Researcher: The target is a SpoVT-AbrB domain-containing protein from Bacillaceae.

Target sequence: MVIFTGKTYKNDKGYLYIPVTWREEFNLRSGKVVGIDYKNDCLVIDSKPSREYKQKIDSKGNLTIPLDLREKLHSNNFHIIIEQLEERIILAPILD

Starting minibinder: MTLEEIQAILRVHLRALERELAAAQASGRSSREEVEDVQDRVMQVRTSLGSAPLINFLVDLFGAEEFLRQVDNLEMISERQRRRQ

This is the structural model for those sequences.
Amino acid sequence: MVIFTGKTYKNDKGYLYIPVTWREEFNLRSGKVVGIDYKNDCLVIDSKPSREYKQKIDSKGNLTIPLDLREKLHSNNFHIIIEQLEERIILAPILD
Amino acid sequence: MTLEEIQAILRVHLRALERELAAAQASGRSSREEVEDVQDRVMQVRTSLGSAPLINFLVDLFGAEEFLRQVDNLEMISERQRRRQ
């Protein structure tokens, strides 16, 4: 199931707030390390150990997106999409 | 199936949803929840059309036929719709 949160990530800010509901459902509490990859101009965030980048979720539920990844992205605004079956967060660029 | 073909199908679906939304708003017989559900479907299809990378990602993940089936069968939902389930 794909869930449209209606929320956005701003690449010039460089941090992603993960809503409590998804942090609880995916067991992504404060201090959890998640993986981040770049794929199809999107960012893919989940707990797979094979992901290229690792980032820790802070005490407020924010995830810092590495500068190297931010520099690959050509859009400033991204839809926050949930792929529930794989317990995955997708940042998909809003063009324009 | 090409990206352009998928987008064309989504545009047809969007026009049908927009007509459904307009009818629901004009009739006065639809509940707030029913109007919100159609609004959310419109938003989901518009979001997909506004982001070719999102379409490409989901098609790569599910395949074109399964992606379009999920759109048609309302298996792409909003957070609001999920909370009501």

Modeller: All structures and outcomes here are computed predictions, not experimental measurements.

Researcher: The first trial puts Q44W, F57W and Q70V into the binder. Q44 rests on target F4, F57 on target K39, C42, V44 and I90, and Q70 grazes target V2. What happens?

Modeller: Predicted binding is far weaker, with no reliable placement of the binder. The tryptophans may be too bulky, but no substitution is isolated. The starting design remains the incumbent.

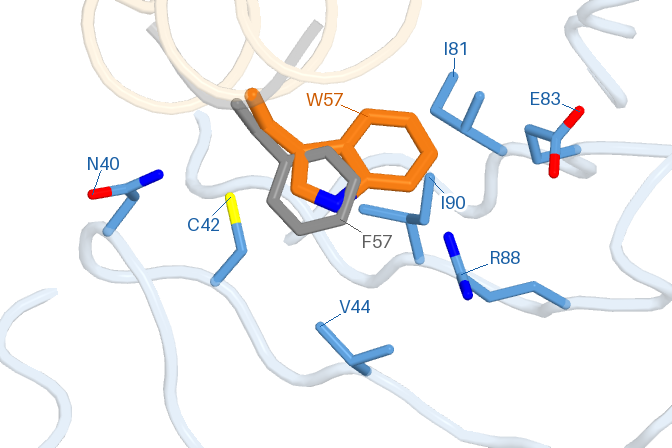
Binder F57W overlaid on the earlier pose, old side chain gray and new orange, with target residues including C42, V44 and I90 in blue. Only one of the repeated predictions is pictured each time, with dashes for its possible hydrogen bonds; some don't hold up in repeat predictions, and the text doesn't count them.

Researcher: What about I77M? This loop residue touches target M1 and makes backbone hydrogen bonds with target V2 and F4.

Modeller: Predicted binding is essentially unchanged, so I77 stays. Methionine keeps those contacts, plausibly because backbone pairing depends little on the side chain.

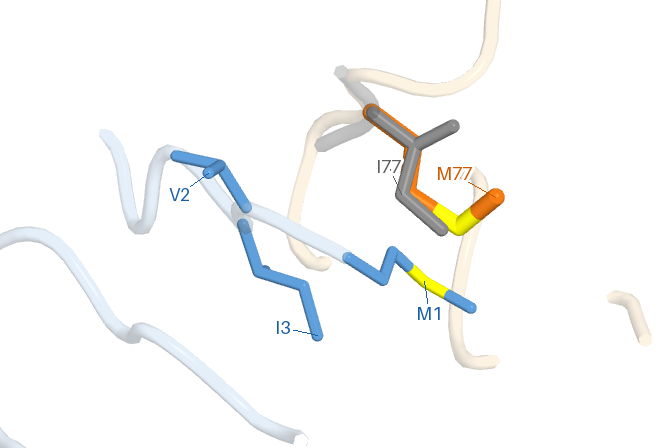
Binder I77M beside target M1, V2 and I3.

Researcher: And T47S, where the helix 2 threonine lies against target F4 and H79?

Modeller: It is expected to hurt badly, and no dependable complex emerges. Serine keeps the hydroxyl, so threonine's methyl group probably matters for packing against those rings.

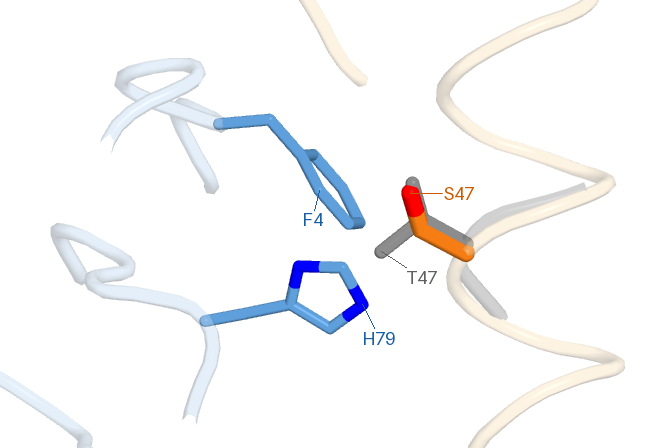
Binder T47S with target F4 and H79.

Researcher: Suppose T47Y comes with S51Y and M76L. In the binder's loops, S51 hydrogen-bonds to target P93's backbone and M76 touches target V2 and F4.

Modeller: The predicted effect is strongly negative, leaving the binding mode uncertain. Position 47 may need threonine's particular shape, though either other substitution could contribute.

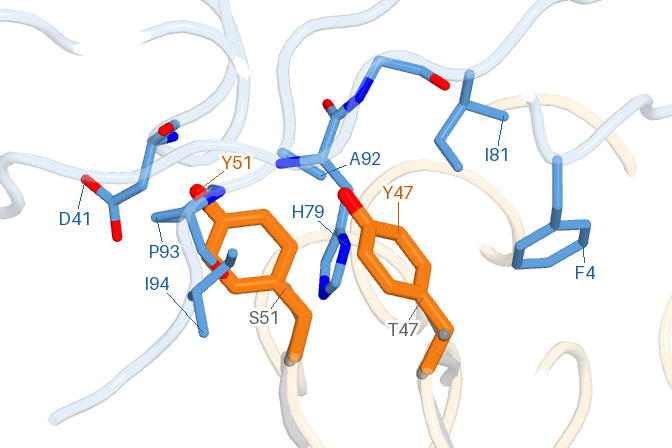
Binder T47Y and S51Y overlaid on the earlier pose, near target F4, H79 and P93.

Researcher: How about S48E, F62W and E79N? S48 grazes target F4 and F62 touches target V2. E79 contacts target T5, hydrogen-bonds to target W22 and F4's backbone, and salt-bridges target K7.

Modeller: Together they are computed to be highly unfavorable, with no trustworthy pose. Asparagine cannot form that salt bridge, which is one possible cause.

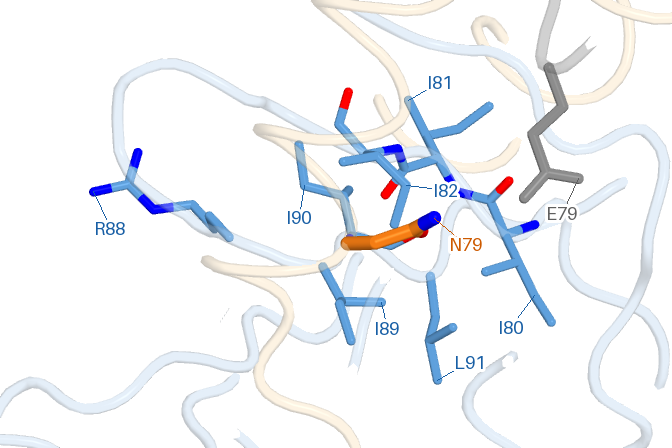
Binder E79N overlaid on the earlier pose, with target I81, R88 and I90.

Researcher: What do F57V and E79K do to the contacts around target V44 and K7?

Modeller: The pair is predicted to weaken binding greatly, and the new contacts are unresolved. Valine may underfill the hydrophobic patch, while lysine could repel target K7.

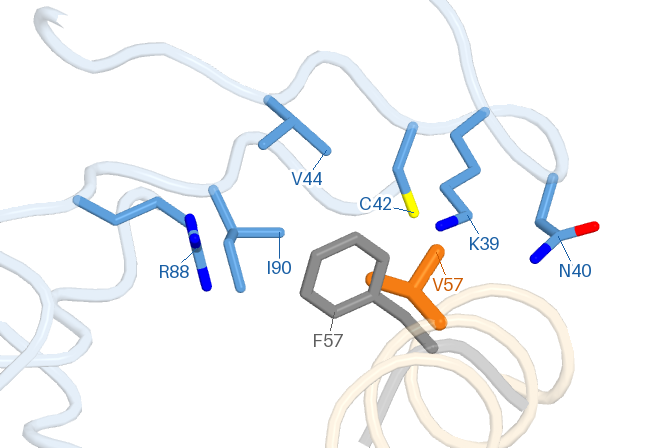
Binder F57V with target K39, C42, V44 and I90.

Researcher: Next come Q44Y, A52I and L61N. Q44 meets target F4, A52 skims target L95, and L61 leans on target E83.

Modeller: These are expected to hurt severely. The binder has no clear placement, so contacts cannot explain the loss.

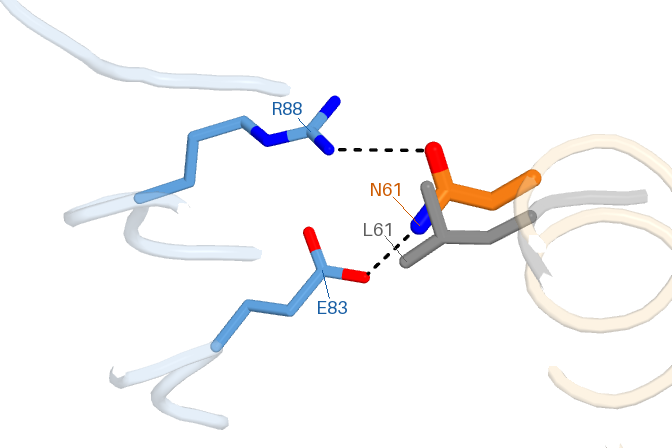
Binder L61N near target E83 and R88.

Researcher: And L61K, F62Y and R82W? L61 and F62 touch target E83 and V2 respectively, while R82 lies against target I3 and W22 and salt-bridges target E25.

Modeller: Predicted binding is stronger, and this becomes the incumbent. K61 salt-bridges target E83 and E86, despite nearby target R88, and Y62 still touches target V2. W82 trades its predecessor's salt bridge for packing across target I3, T21, W22, E25 and Q84. Binder R83 gains a hydrogen bond to target T21. Charge pairing and broader packing may both contribute.

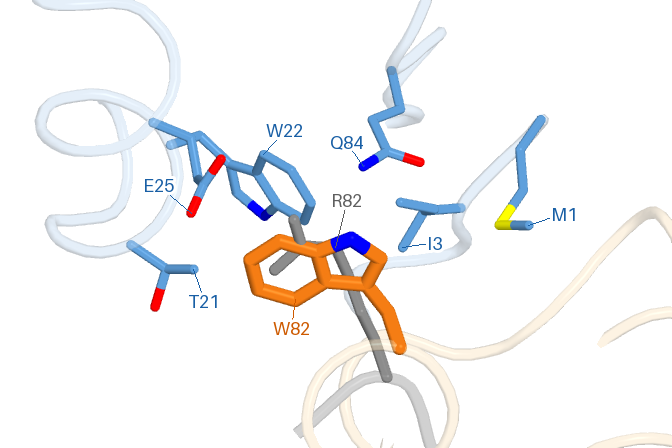
Binder R82W among target I3, T21, W22, E25 and Q84.

Researcher: From there, what about N56P and E79L? N56 brushes target N40, and E79 still holds target F4, K7 and W22.

Modeller: The predicted effect is sharply negative, without a credible complex. Proline may disrupt helix 3, and leucine cannot replace glutamate's polar side-chain contacts.

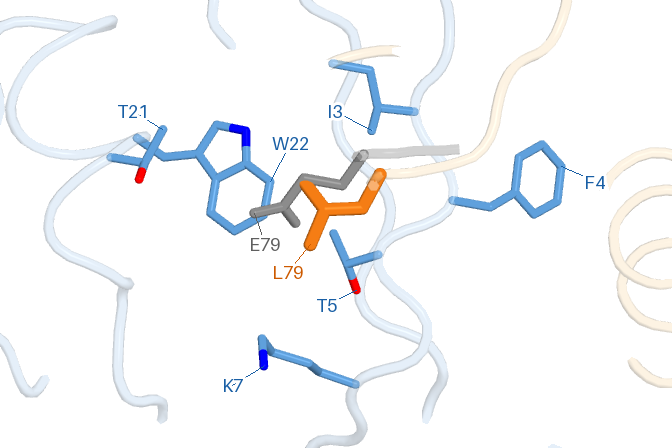
Binder E79L with target F4, K7 and W22.

Researcher: What if E79N accompanies L58P, at a leucine only marginally touching target V2?

Modeller: Predicted binding is much weaker and the pose unsettled. A proline within helix 3 and the missing negative charge are both plausible causes.

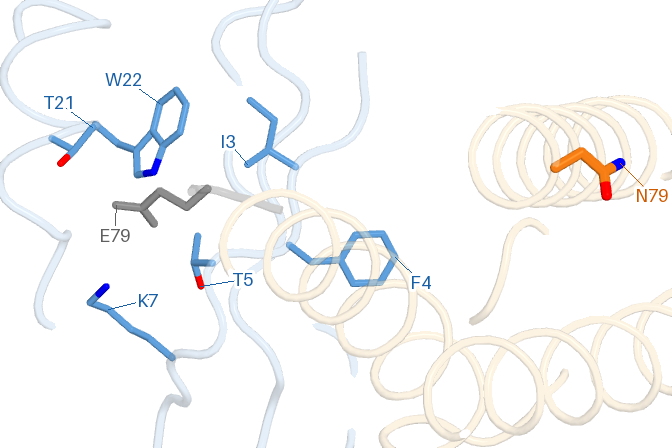
Binder E79N overlaid on the earlier pose, near target F4, K7 and W22.

Researcher: How does G50M fare? This helix 2 glycine makes a backbone hydrogen bond with target L95.

Modeller: It is computed to be very unfavorable. That bond survives, and binder L54 and E75 gain contacts, although binder E79 loses its bridge to target K7. The contacts don't readily explain so large a drop.

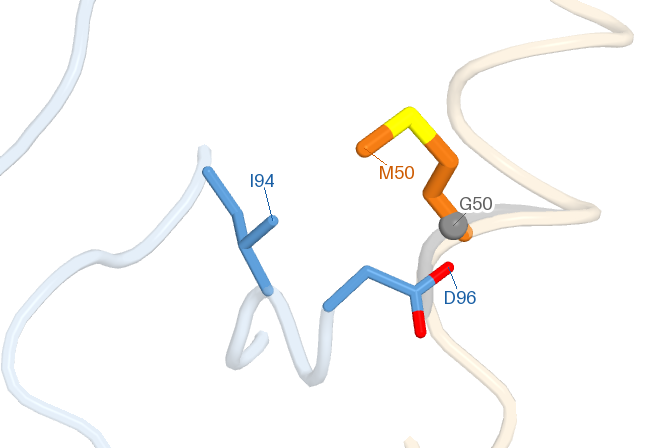
Binder G50M beside target I94 and D96.

Researcher: Consider M76F with I77M. M76 covers target V2 and F4, while I77 pairs with their backbones and touches target M1 and I3.

Modeller: The pair is expected to help, and both carry forward. F76 covers the same residues, M77 loses only target I3, and binder L54 gains target F4. Since I77M alone is neutral in the starting design, the aromatic ring may supply the benefit, though it is not isolated.

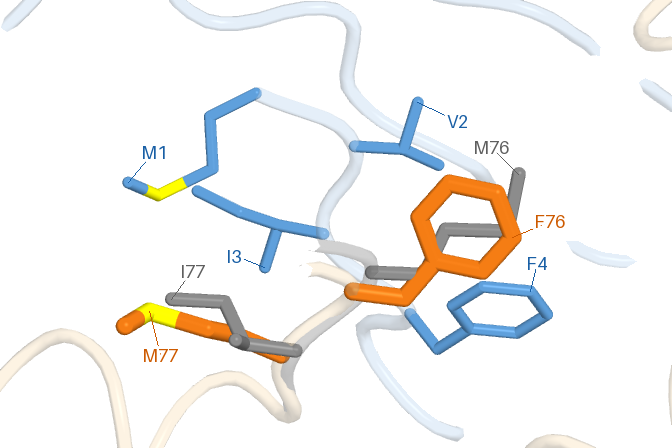
Binder M76F and I77M along target M1, V2, I3 and F4.

Researcher: What about S48L, where the helix 2 serine hardly reaches target F4?

Modeller: It is predicted to strengthen binding and joins the incumbent. L48 packs against target F4, probably offering the ring a better nonpolar partner. Binder F57 gains target K39, while binder L54 and Y62 lose target F4 and V2 respectively.

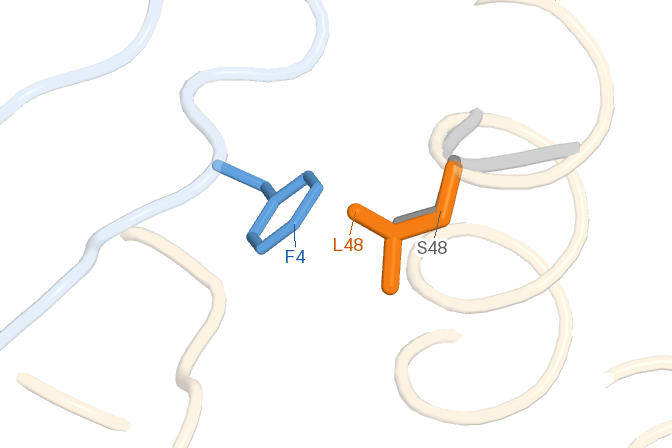
Binder S48L with target F4.

Researcher: And L54I, K61R and F76L? L54 sits on target I81 and A92, K61 bridges target E83 and E86, and F76 covers target V2 and F4.

Modeller: Predicted binding is far weaker. All those contacts persist, though binder F57 loses target K39. Subtler changes in fit may matter, but the cause is unclear.

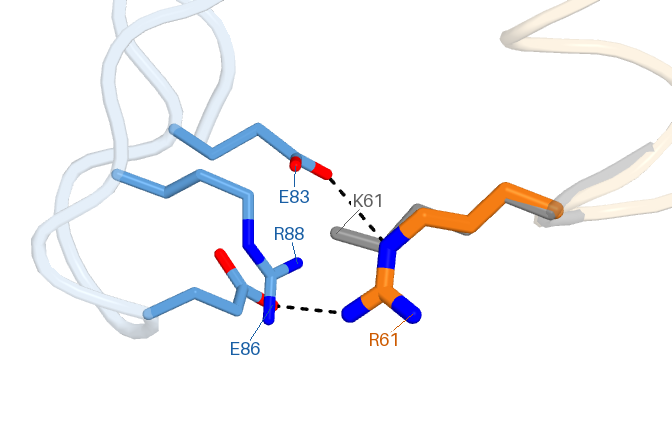
Binder K61R with target E83, E86 and R88.

Researcher: E79R and R83E reverse charges in helix 5, where E79 pairs with target K7 and R83 hydrogen-bonds to target T21. What follows?

Modeller: The predicted effect is negative. R79 keeps the backbone bond but lacks the bridge to target K7 and the hydrogen bond to target W22. E83 has no stable contact, and binder W82 packs less widely. The lost polar pairings probably contribute.

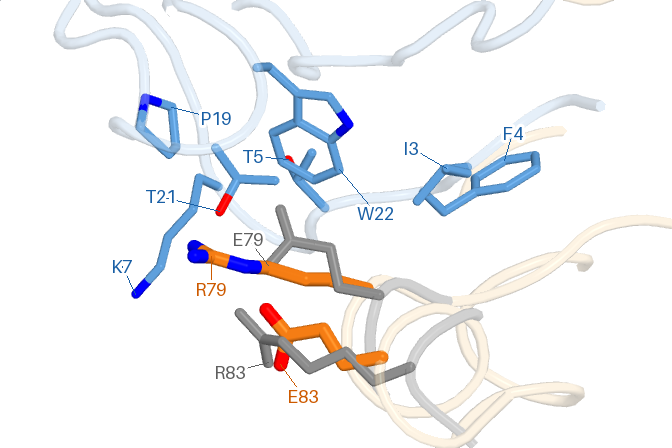
Binder E79R and R83E near target K7, T21 and W22.

Researcher: What of L54E, M77W and R83N? The old residues meet target I81 and A92, the target's N-terminal stretch, and target T21, respectively.

Modeller: They are expected to hurt greatly, and no convincing pose remains. Charge on a nonpolar patch is one suspect, and tryptophan's bulk another.

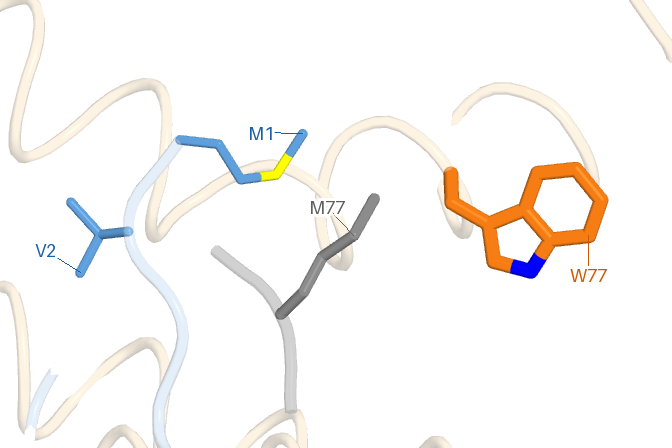
Binder M77W overlaid on the earlier pose, beside target M1 and V2.

Researcher: And F57W with W82R? F57 spans target K39, N40, C42, V44, E83 and I90, and W82 covers target I3, T21, W22 and E25.

Modeller: This is computed to be unfavorable. W57 hydrogen-bonds to target E83 and R82 bridges target E25, but position 82 loses target T21 and binder D60 loses its bridge to target K39. The new polar contacts apparently fail to compensate.

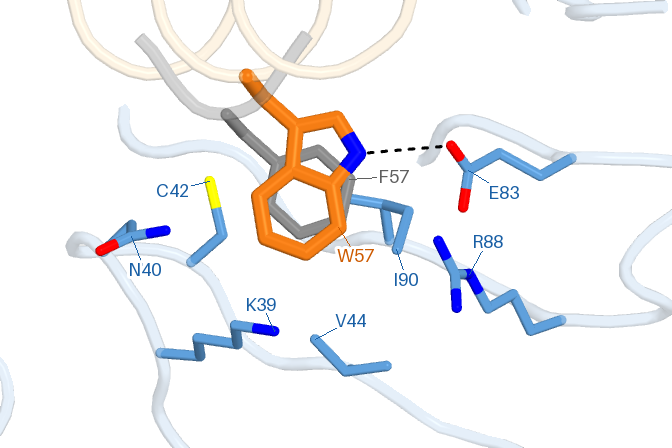
Binder F57W among target K39, C42, V44, E83 and I90.

Researcher: What does L54E do alone, at the helix 3 contact with target I81 and A92?

Modeller: It is predicted to weaken binding severely. E54 still touches both, while binder F57 loses target C42 and E83. Burying a carboxylate against nonpolar side chains is probably costly.

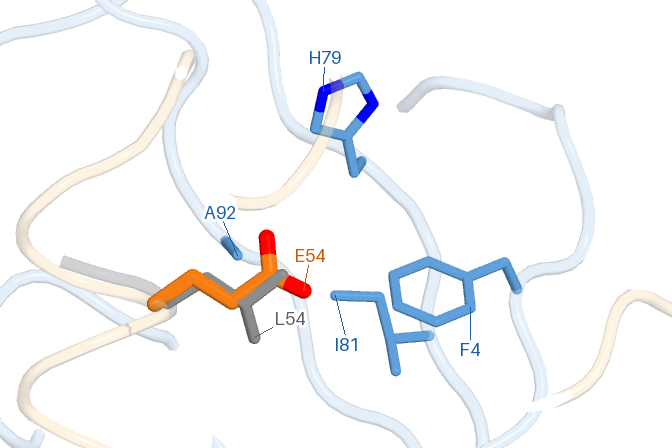
Binder L54E with target F4, H79, I81 and A92.

Researcher: Which design is best overall?

Modeller: The incumbent carrying S48L, L61K, F62Y, M76F, I77M and R82W, whose predicted binding is far stronger than the starting design's.

Its sequence: MTLEEIQAILRVHLRALERELAAAQASGRSSREEVEDVQDRVMQVRTLLGSAPLINFLVDKYGAEEFLRQVDNLEFMSERQWRRQ

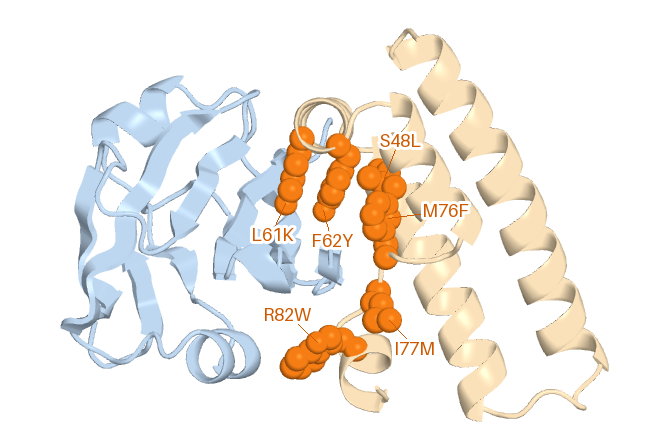
The final complex, target pale blue and binder pale orange, with side chains that differ from the start as orange spheres.

Researcher: What does this target want from a binder?

Modeller: The predictions favor nonpolar packing around target F4, from binder T47, L48 and probably F76, plus backbone pairing through binder positions 77 and 79. Isoleucine or methionine suits 77. They also favor binder L54 against target I81 and A92, and glycine at binder position 50.

With less certainty, because the evidence comes from combined substitutions, they favor binder F57 on the patch around target V44, K61 beside target E83 and E86, E79 facing target K7 and W22, and W82 across target I3 and W22.

In the binder, they argue against serine at 47, methionine at 50 and glutamate at 54, and more tentatively against prolines in helix 3 or replacing F57 or E79.